Tuning a nanobody against Paramecium VPS25

The surface this nanobody comes to cover is a patch of helices, strands and loops, with charged, polar and hydrophobic side chains close together. It belongs to VPS25, a subunit of the ESCRT-II complex, here from Paramecium.

Target sequence: MQDAQDKLELHSKLLKYPPFYTLQDHKETRKKQITQWSEIVHLYFQSHKILESSISEILNFPIFQDSSSGIIKRLDSSEIKEILNQMAQLGSIEWKNDQNFAVNLVSPFELADAIYAWAKEKKLIGYTETLRGITEGSQTDESKKFYNLPQEQILKACLILEETGRCQVYEFDGLYSIKFI

Starting nanobody: DVQLVESGGGLVQPGGSLRLSCAASGRTFSILVMGWFRQAPGKEREFVVAISILGKTDDAVSLEGRFTISRDNAKNTVYLQINSLRPEDTAVYYCASGRRPKPGELRSESGPDYWGQGTLVTVSS

All structures here are computed, and so is every verdict on whether a substitution helps, harms or leaves binding alone; nothing is measured. Residues are numbered sequentially along each chain, not by an antibody scheme. Each mutant is made from the best design so far and compared with it, and its substitutions carry forward only if it takes that place.

1. What does L to N at position 54 do? This CDR2 leucine has no known partners, because the starting nanobody cannot be placed reliably on the target. The mutant is predicted to bind worse. Its placement is also uncertain, so contacts cannot explain the cost of trading a hydrophobic side chain for a polar one.

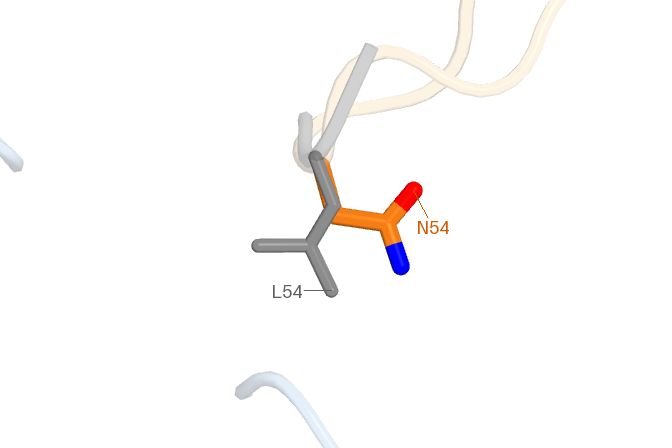
L to N at position 54, with the old binder laid onto the new pose; close-ups show old side chains in gray, new ones in orange and target residues in blue, though none is near enough here. Dashes in these pictures mark polar contacts in a single prediction; the text goes by what most predictions agree on, which may be fewer bonds.

2. How do S to F at position 30, in CDR1, and L to I at position 54 fare together? Neither original residue has a contact that can be trusted. Predicted affinity falls. The binding position remains unsettled, and the loss cannot be assigned to either substitution.

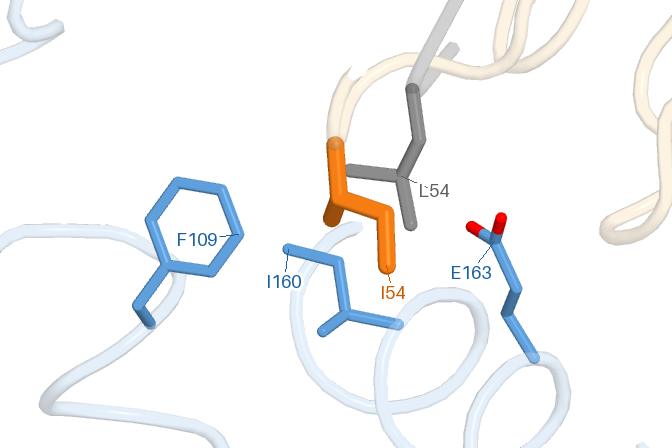
L to I at position 54, with target F109, I160 and E163.

3. What follows from I to P at position 53 and R to N at position 100? These residues, in CDR2 and CDR3, likewise have no established partners. The mutant is predicted to bind far better and becomes the best design so far. It has a well-defined pose, with P53 against target L159 and N100 just brushing target E171. Proline may stiffen CDR2 while offering a hydrophobic ring to the leucine, but the two substitutions share the credit.

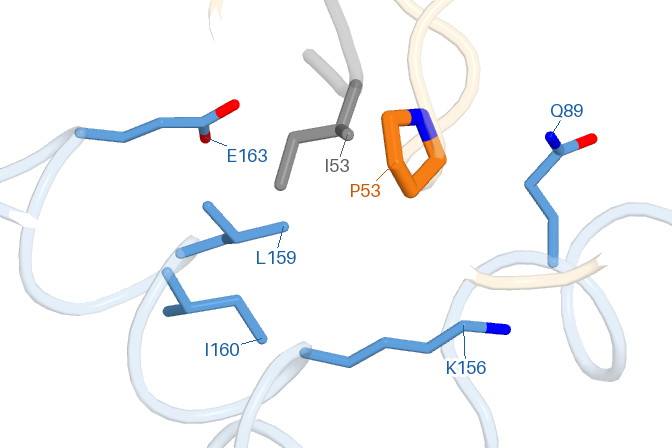
I to P at position 53, with target Q89, K156, L159, I160 and E163.

4. What about L to I at position 54 with K to V at position 56? In CDR2, L54 nestles among target L90, K156, L159 and I160, while K56 grazes target E163. Predicted binding is worse. V56 now rests against E163, and I54 keeps three partners but loses L90. Isoleucine branches nearer the backbone and may fill this hydrophobic patch less well, although removing a positive charge near E163 could also matter.

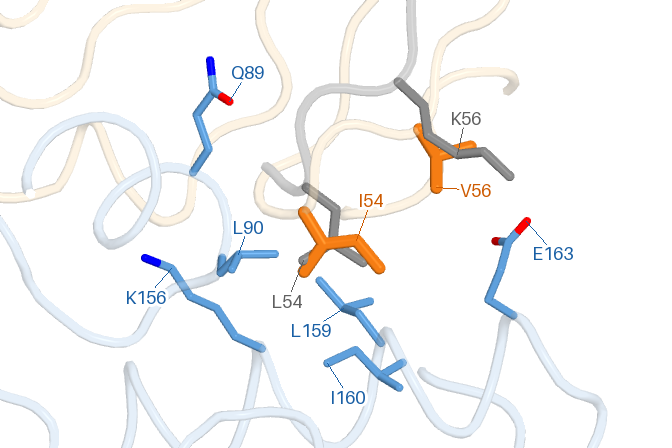
L to I at position 54 and K to V at position 56, with target Q89, L90, K156, L159, I160 and E163.

5. How does K to R at position 102 affect the interface? This CDR3 lysine forms a salt bridge with target E162 and a hydrogen bond to the backbone of target V169. Predicted affinity rises, and R102 is carried forward. Arginine keeps both interactions, and its broad charged tip may serve the two partners more easily. Elsewhere, binder A74 gains contact with target D98, while binder R99 loses contact with target G174.

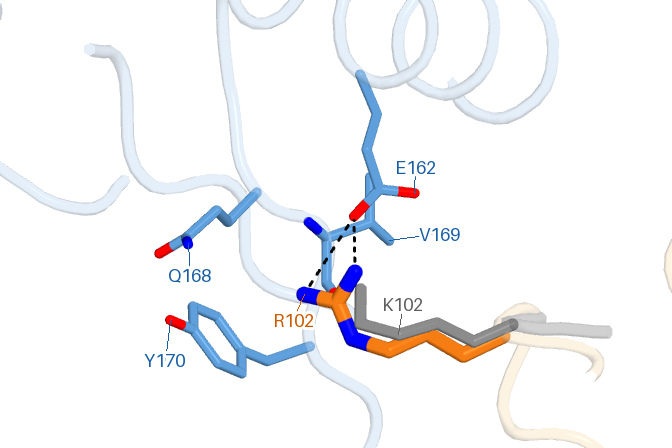
K to R at position 102, with target E162, Q168, V169 and Y170.

6. What happens with K to R at position 56 and R to I at position 102? K56 lies against target E163, and R102 holds target E162 and V169. This mutant is predicted to bind far worse, and its pose becomes uncertain. Isoleucine's side chain can form neither a salt bridge nor a hydrogen bond, making it the likelier cause, though R56 is not tested alone.

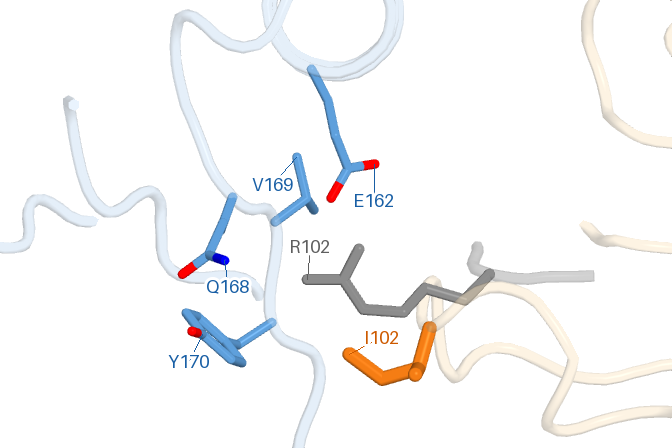
R to I at position 102, laid onto the earlier pose, with target E162, Q168, V169 and Y170.

7. What is the effect of S to L at position 30 and P to M at position 101? S30 hydrogen-bonds to target E152, and P101, in CDR3, sits against target L159. Predicted affinity drops sharply, leaving no dependable pose. Leucine lacks serine's hydroxyl, and methionine lacks proline's hold on the backbone, so either could be responsible.

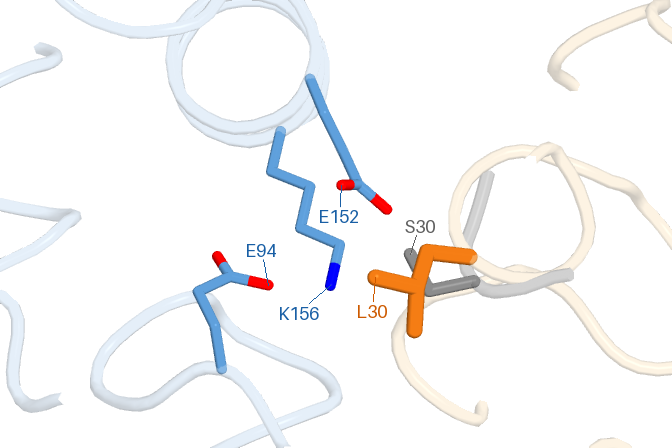
S to L at position 30, laid onto the earlier pose, with target E94, E152 and K156.

8. How does the nanobody respond to S to Y at position 30 with R to K at position 99? S30 bonds to target E152. R99, in CDR3, lies along target E171 and D173, forming a salt bridge with E171 and a backbone hydrogen bond to Y176. Much worse binding is predicted, and the mutant cannot be placed with confidence. Tyrosine may be too bulky, or lysine may preserve the charge without matching arginine's reach and flat tip.

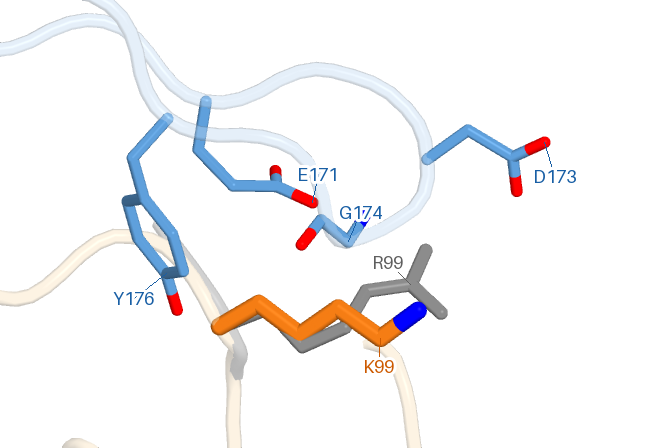
R to K at position 99, laid onto the earlier pose, with target E171, D173, G174 and Y176.

9. What does I to K at position 51 do by itself? This CDR2 isoleucine makes only glancing contact with target Q89. Predicted affinity falls steeply, and the pose is no longer reliable. So light a contact hardly explains the loss. In nanobodies this residue usually points into the fold, where a charge could disturb the base of CDR2.

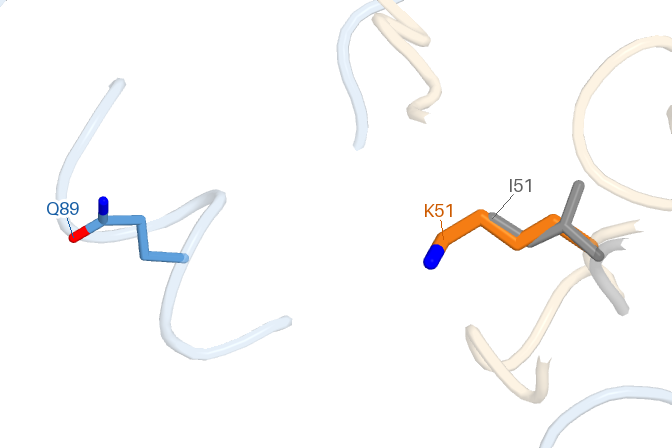
I to K at position 51, with target Q89.

10. Where do T to Y at position 28 and P to F at position 101 lead? T28, in CDR1, skims target E152, while P101 meets target L159. The mutant is predicted to bind much worse, with no settled position. Two large aromatic rings may crowd the interface. As with methionine, losing proline could also loosen CDR3 between its two arginines, but neither substitution is isolated.

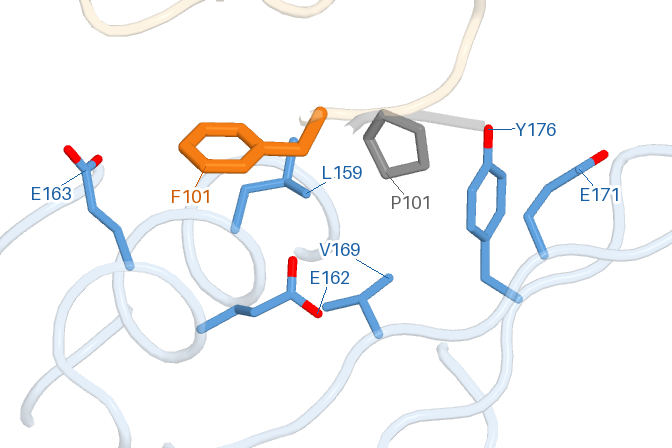
P to F at position 101, with target L159, E162, E163, V169, E171 and Y176.

11. What comes of T to R at position 28 and P to H at position 53? T28 is at the fringe of target E152, and P53 presses against target L159. A large fall in affinity is predicted, and the docking becomes doubtful. Histidine is bigger and more polar than proline and may suit L159 poorly, though R28 could contribute.

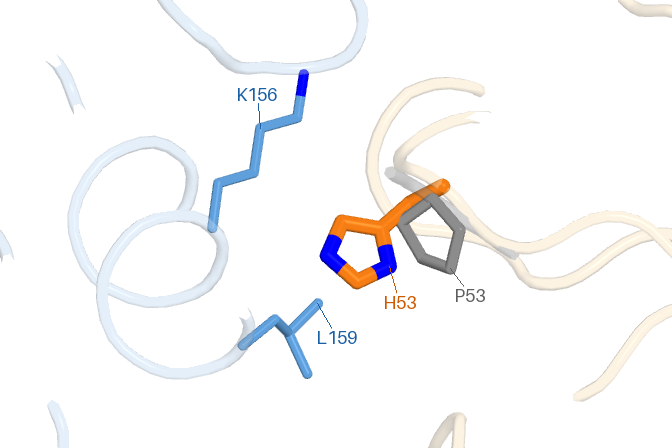
P to H at position 53, laid onto the earlier pose, with target K156 and L159.

12. How much does G to S at position 55 matter? This CDR2 glycine only just reaches target Q89. The mutant is predicted to bind far worse. S55 makes no lasting contact, and three contacts elsewhere disappear: binder L54 with target L90, binder R71 with target Q89, and binder A74 with target D98. Glycine may allow a turn that residues with side chains resist, so even a small addition could shift its neighbours.

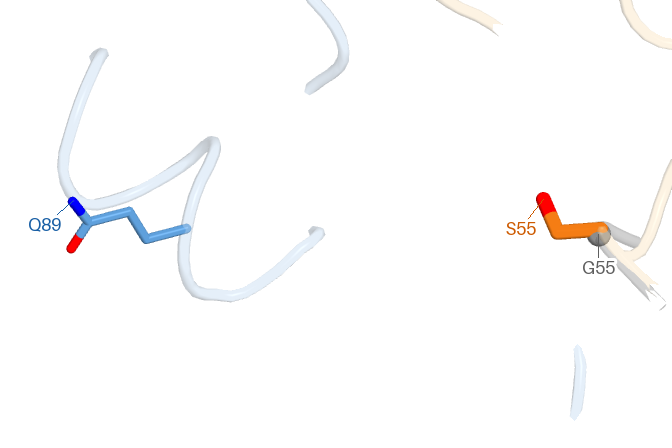
G to S at position 55, with target Q89.

13. What about S to E at position 30 alongside R to N at position 102? S30 bonds to target E152, and R102 links target E162 with the V169 backbone. Predicted binding is far worse, and no clear pose emerges. Both substitutions could clash with the target's acidic character: glutamate brings like charge near E152, and asparagine, like isoleucine before it, cannot form the salt bridge to E162.

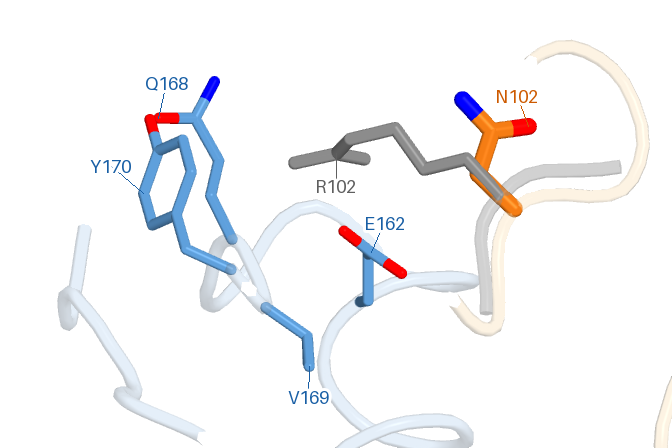
R to N at position 102, laid onto the earlier pose, with target E162, Q168, V169 and Y170.

14. How do I to T at position 31 and R to P at position 99 fare? I31, in CDR1, leans on target E152 and L155, while R99 engages target E171, D173 and Y176. Predicted affinity falls a long way, and the placement is unreliable. Threonine offers L155 less hydrophobic surface, and proline removes both a charge and a backbone hydrogen-bond donor. Either loss might be enough.

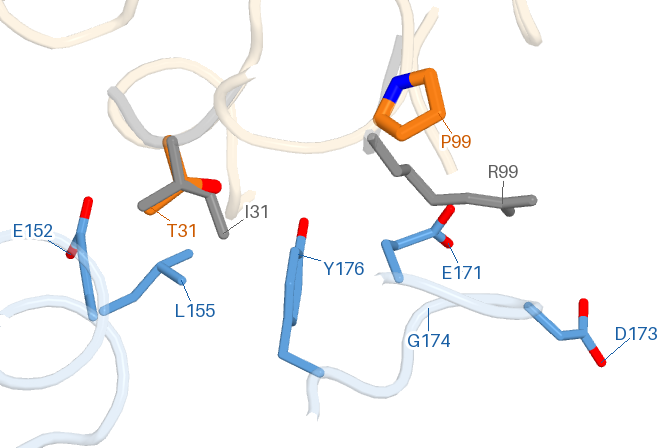
I to T at position 31 and R to P at position 99, laid onto the earlier pose, with target E152, L155, E171, D173, G174 and Y176.

15. What follows from V to T at position 33 and D to N at position 113? Neither residue, one in CDR1 and one in CDR3, touches the target consistently. The mutant is predicted to bind better and becomes the best design so far. The new residues also lack regular contacts, but binder R99 regains target G174 and now forms salt bridges with both E171 and D173. The effect seems indirect, perhaps through loop shape or the removal of a negative charge, and neither substitution can be credited alone.

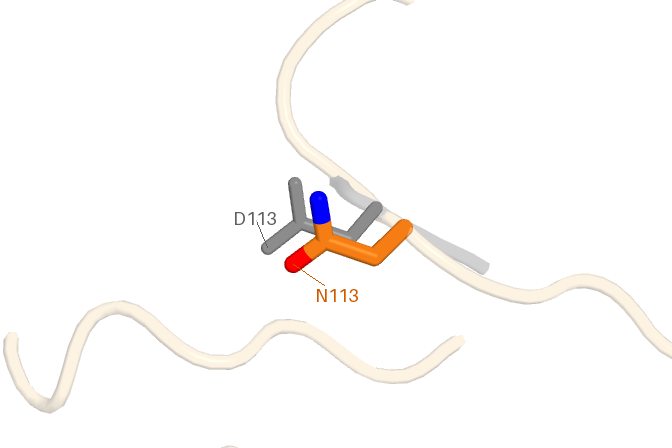
D to N at position 113, with no target residue near enough to draw.

16. What happens with S to Q at position 30 and P to R at position 53? S30 now only brushes target E152 and K156, while P53 still rests on target L159. Predicted affinity is much lower, and the pose is in doubt. Like histidine, arginine puts a larger, polar group beside L159 and frees the backbone, though Q30 may share the blame.

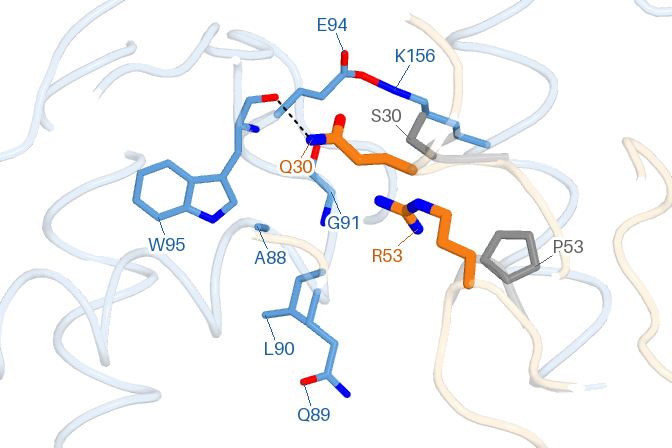
P to R at position 53 and S to Q at position 30, with target A88, Q89, L90, G91, E94, W95 and K156.

17. What is the effect of S to H at position 30 with R to K at position 99? S30 lightly contacts target E152 and K156. R99 bridges to target E171 and D173, touches G174 and keeps its backbone bond to Y176. The mutant is predicted to bind far worse and has no trustworthy pose. Lysine may struggle to span both acids, but it is again paired with a larger residue at position 30, so the cause stays open.

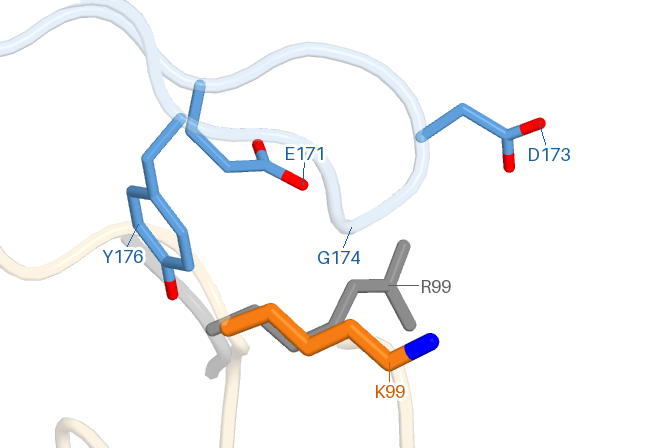
R to K at position 99, with target E171, D173, G174 and Y176.

18. How do G to V at position 55 and R to W at position 99 behave together? G55 grazes target Q89, and R99 holds the acidic pair, target E171 and D173. Predicted affinity plunges, and the binding position is uncertain. Valine may strain the CDR2 turn, as serine appears to, while tryptophan cannot replace the salt bridges.

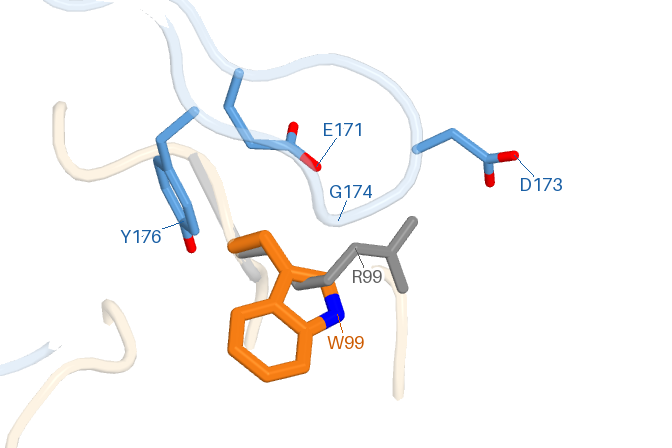
R to W at position 99, laid onto the earlier pose, with target E171, D173, G174 and Y176.

The best design overall is mutant 15, which is predicted to bind far better than the start and has a confidently modelled interface. It carries I to P at position 53, R to N at position 100, K to R at position 102, V to T at position 33 and D to N at position 113.

Final nanobody: DVQLVESGGGLVQPGGSLRLSCAASGRTFSILTMGWFRQAPGKEREFVVAISPLGKTDDAVSLEGRFTISRDNAKNTVYLQINSLRPEDTAVYYCASGRNPRPGELRSESGPNYWGQGTLVTVSS

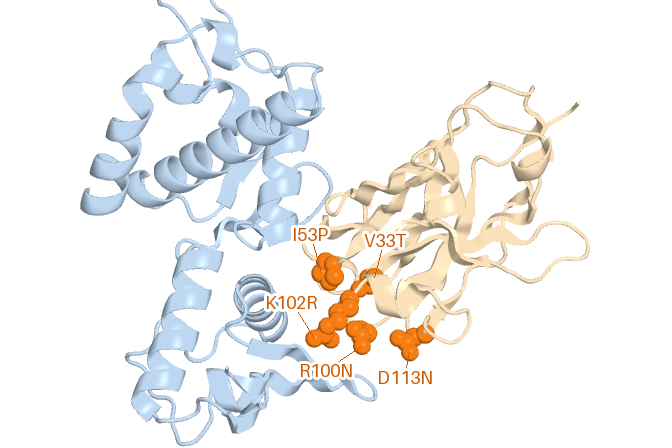
The final complex, with the target pale blue, the binder pale orange and the side chains that differ from the start as orange spheres.

The predictions favor a binder with hydrophobic side chains over the target's helices and arginines for its acids. Binder P53 and P101 meet target L159, binder L54 fits among target L90, K156, L159 and I160, and binder I31 covers target E152 and L155. Binder R99 pairs with target E171 and D173, and binder R102 with target E162 and the V169 backbone, where arginine is preferred to lysine.

The framework also takes part, although it is never varied. Binder R71 meets target Q89, binder D72 bonds to target K81 and N85, and binder A74 rests on target W95 and D98. Binder K75 also touches D98, but lies near the like charge of K81.

The predictions favor keeping I51 and G55, despite their light contacts, and retaining N100, T33 and N113, whose separate effects are unknown. They argue most directly against a charge at position 51 and a side chain at position 55. They also disfavor larger residues at positions 28 and 30, and replacing I31, L54, either interface proline or either CDR3 arginine discussed above, although that evidence comes almost entirely from paired substitutions.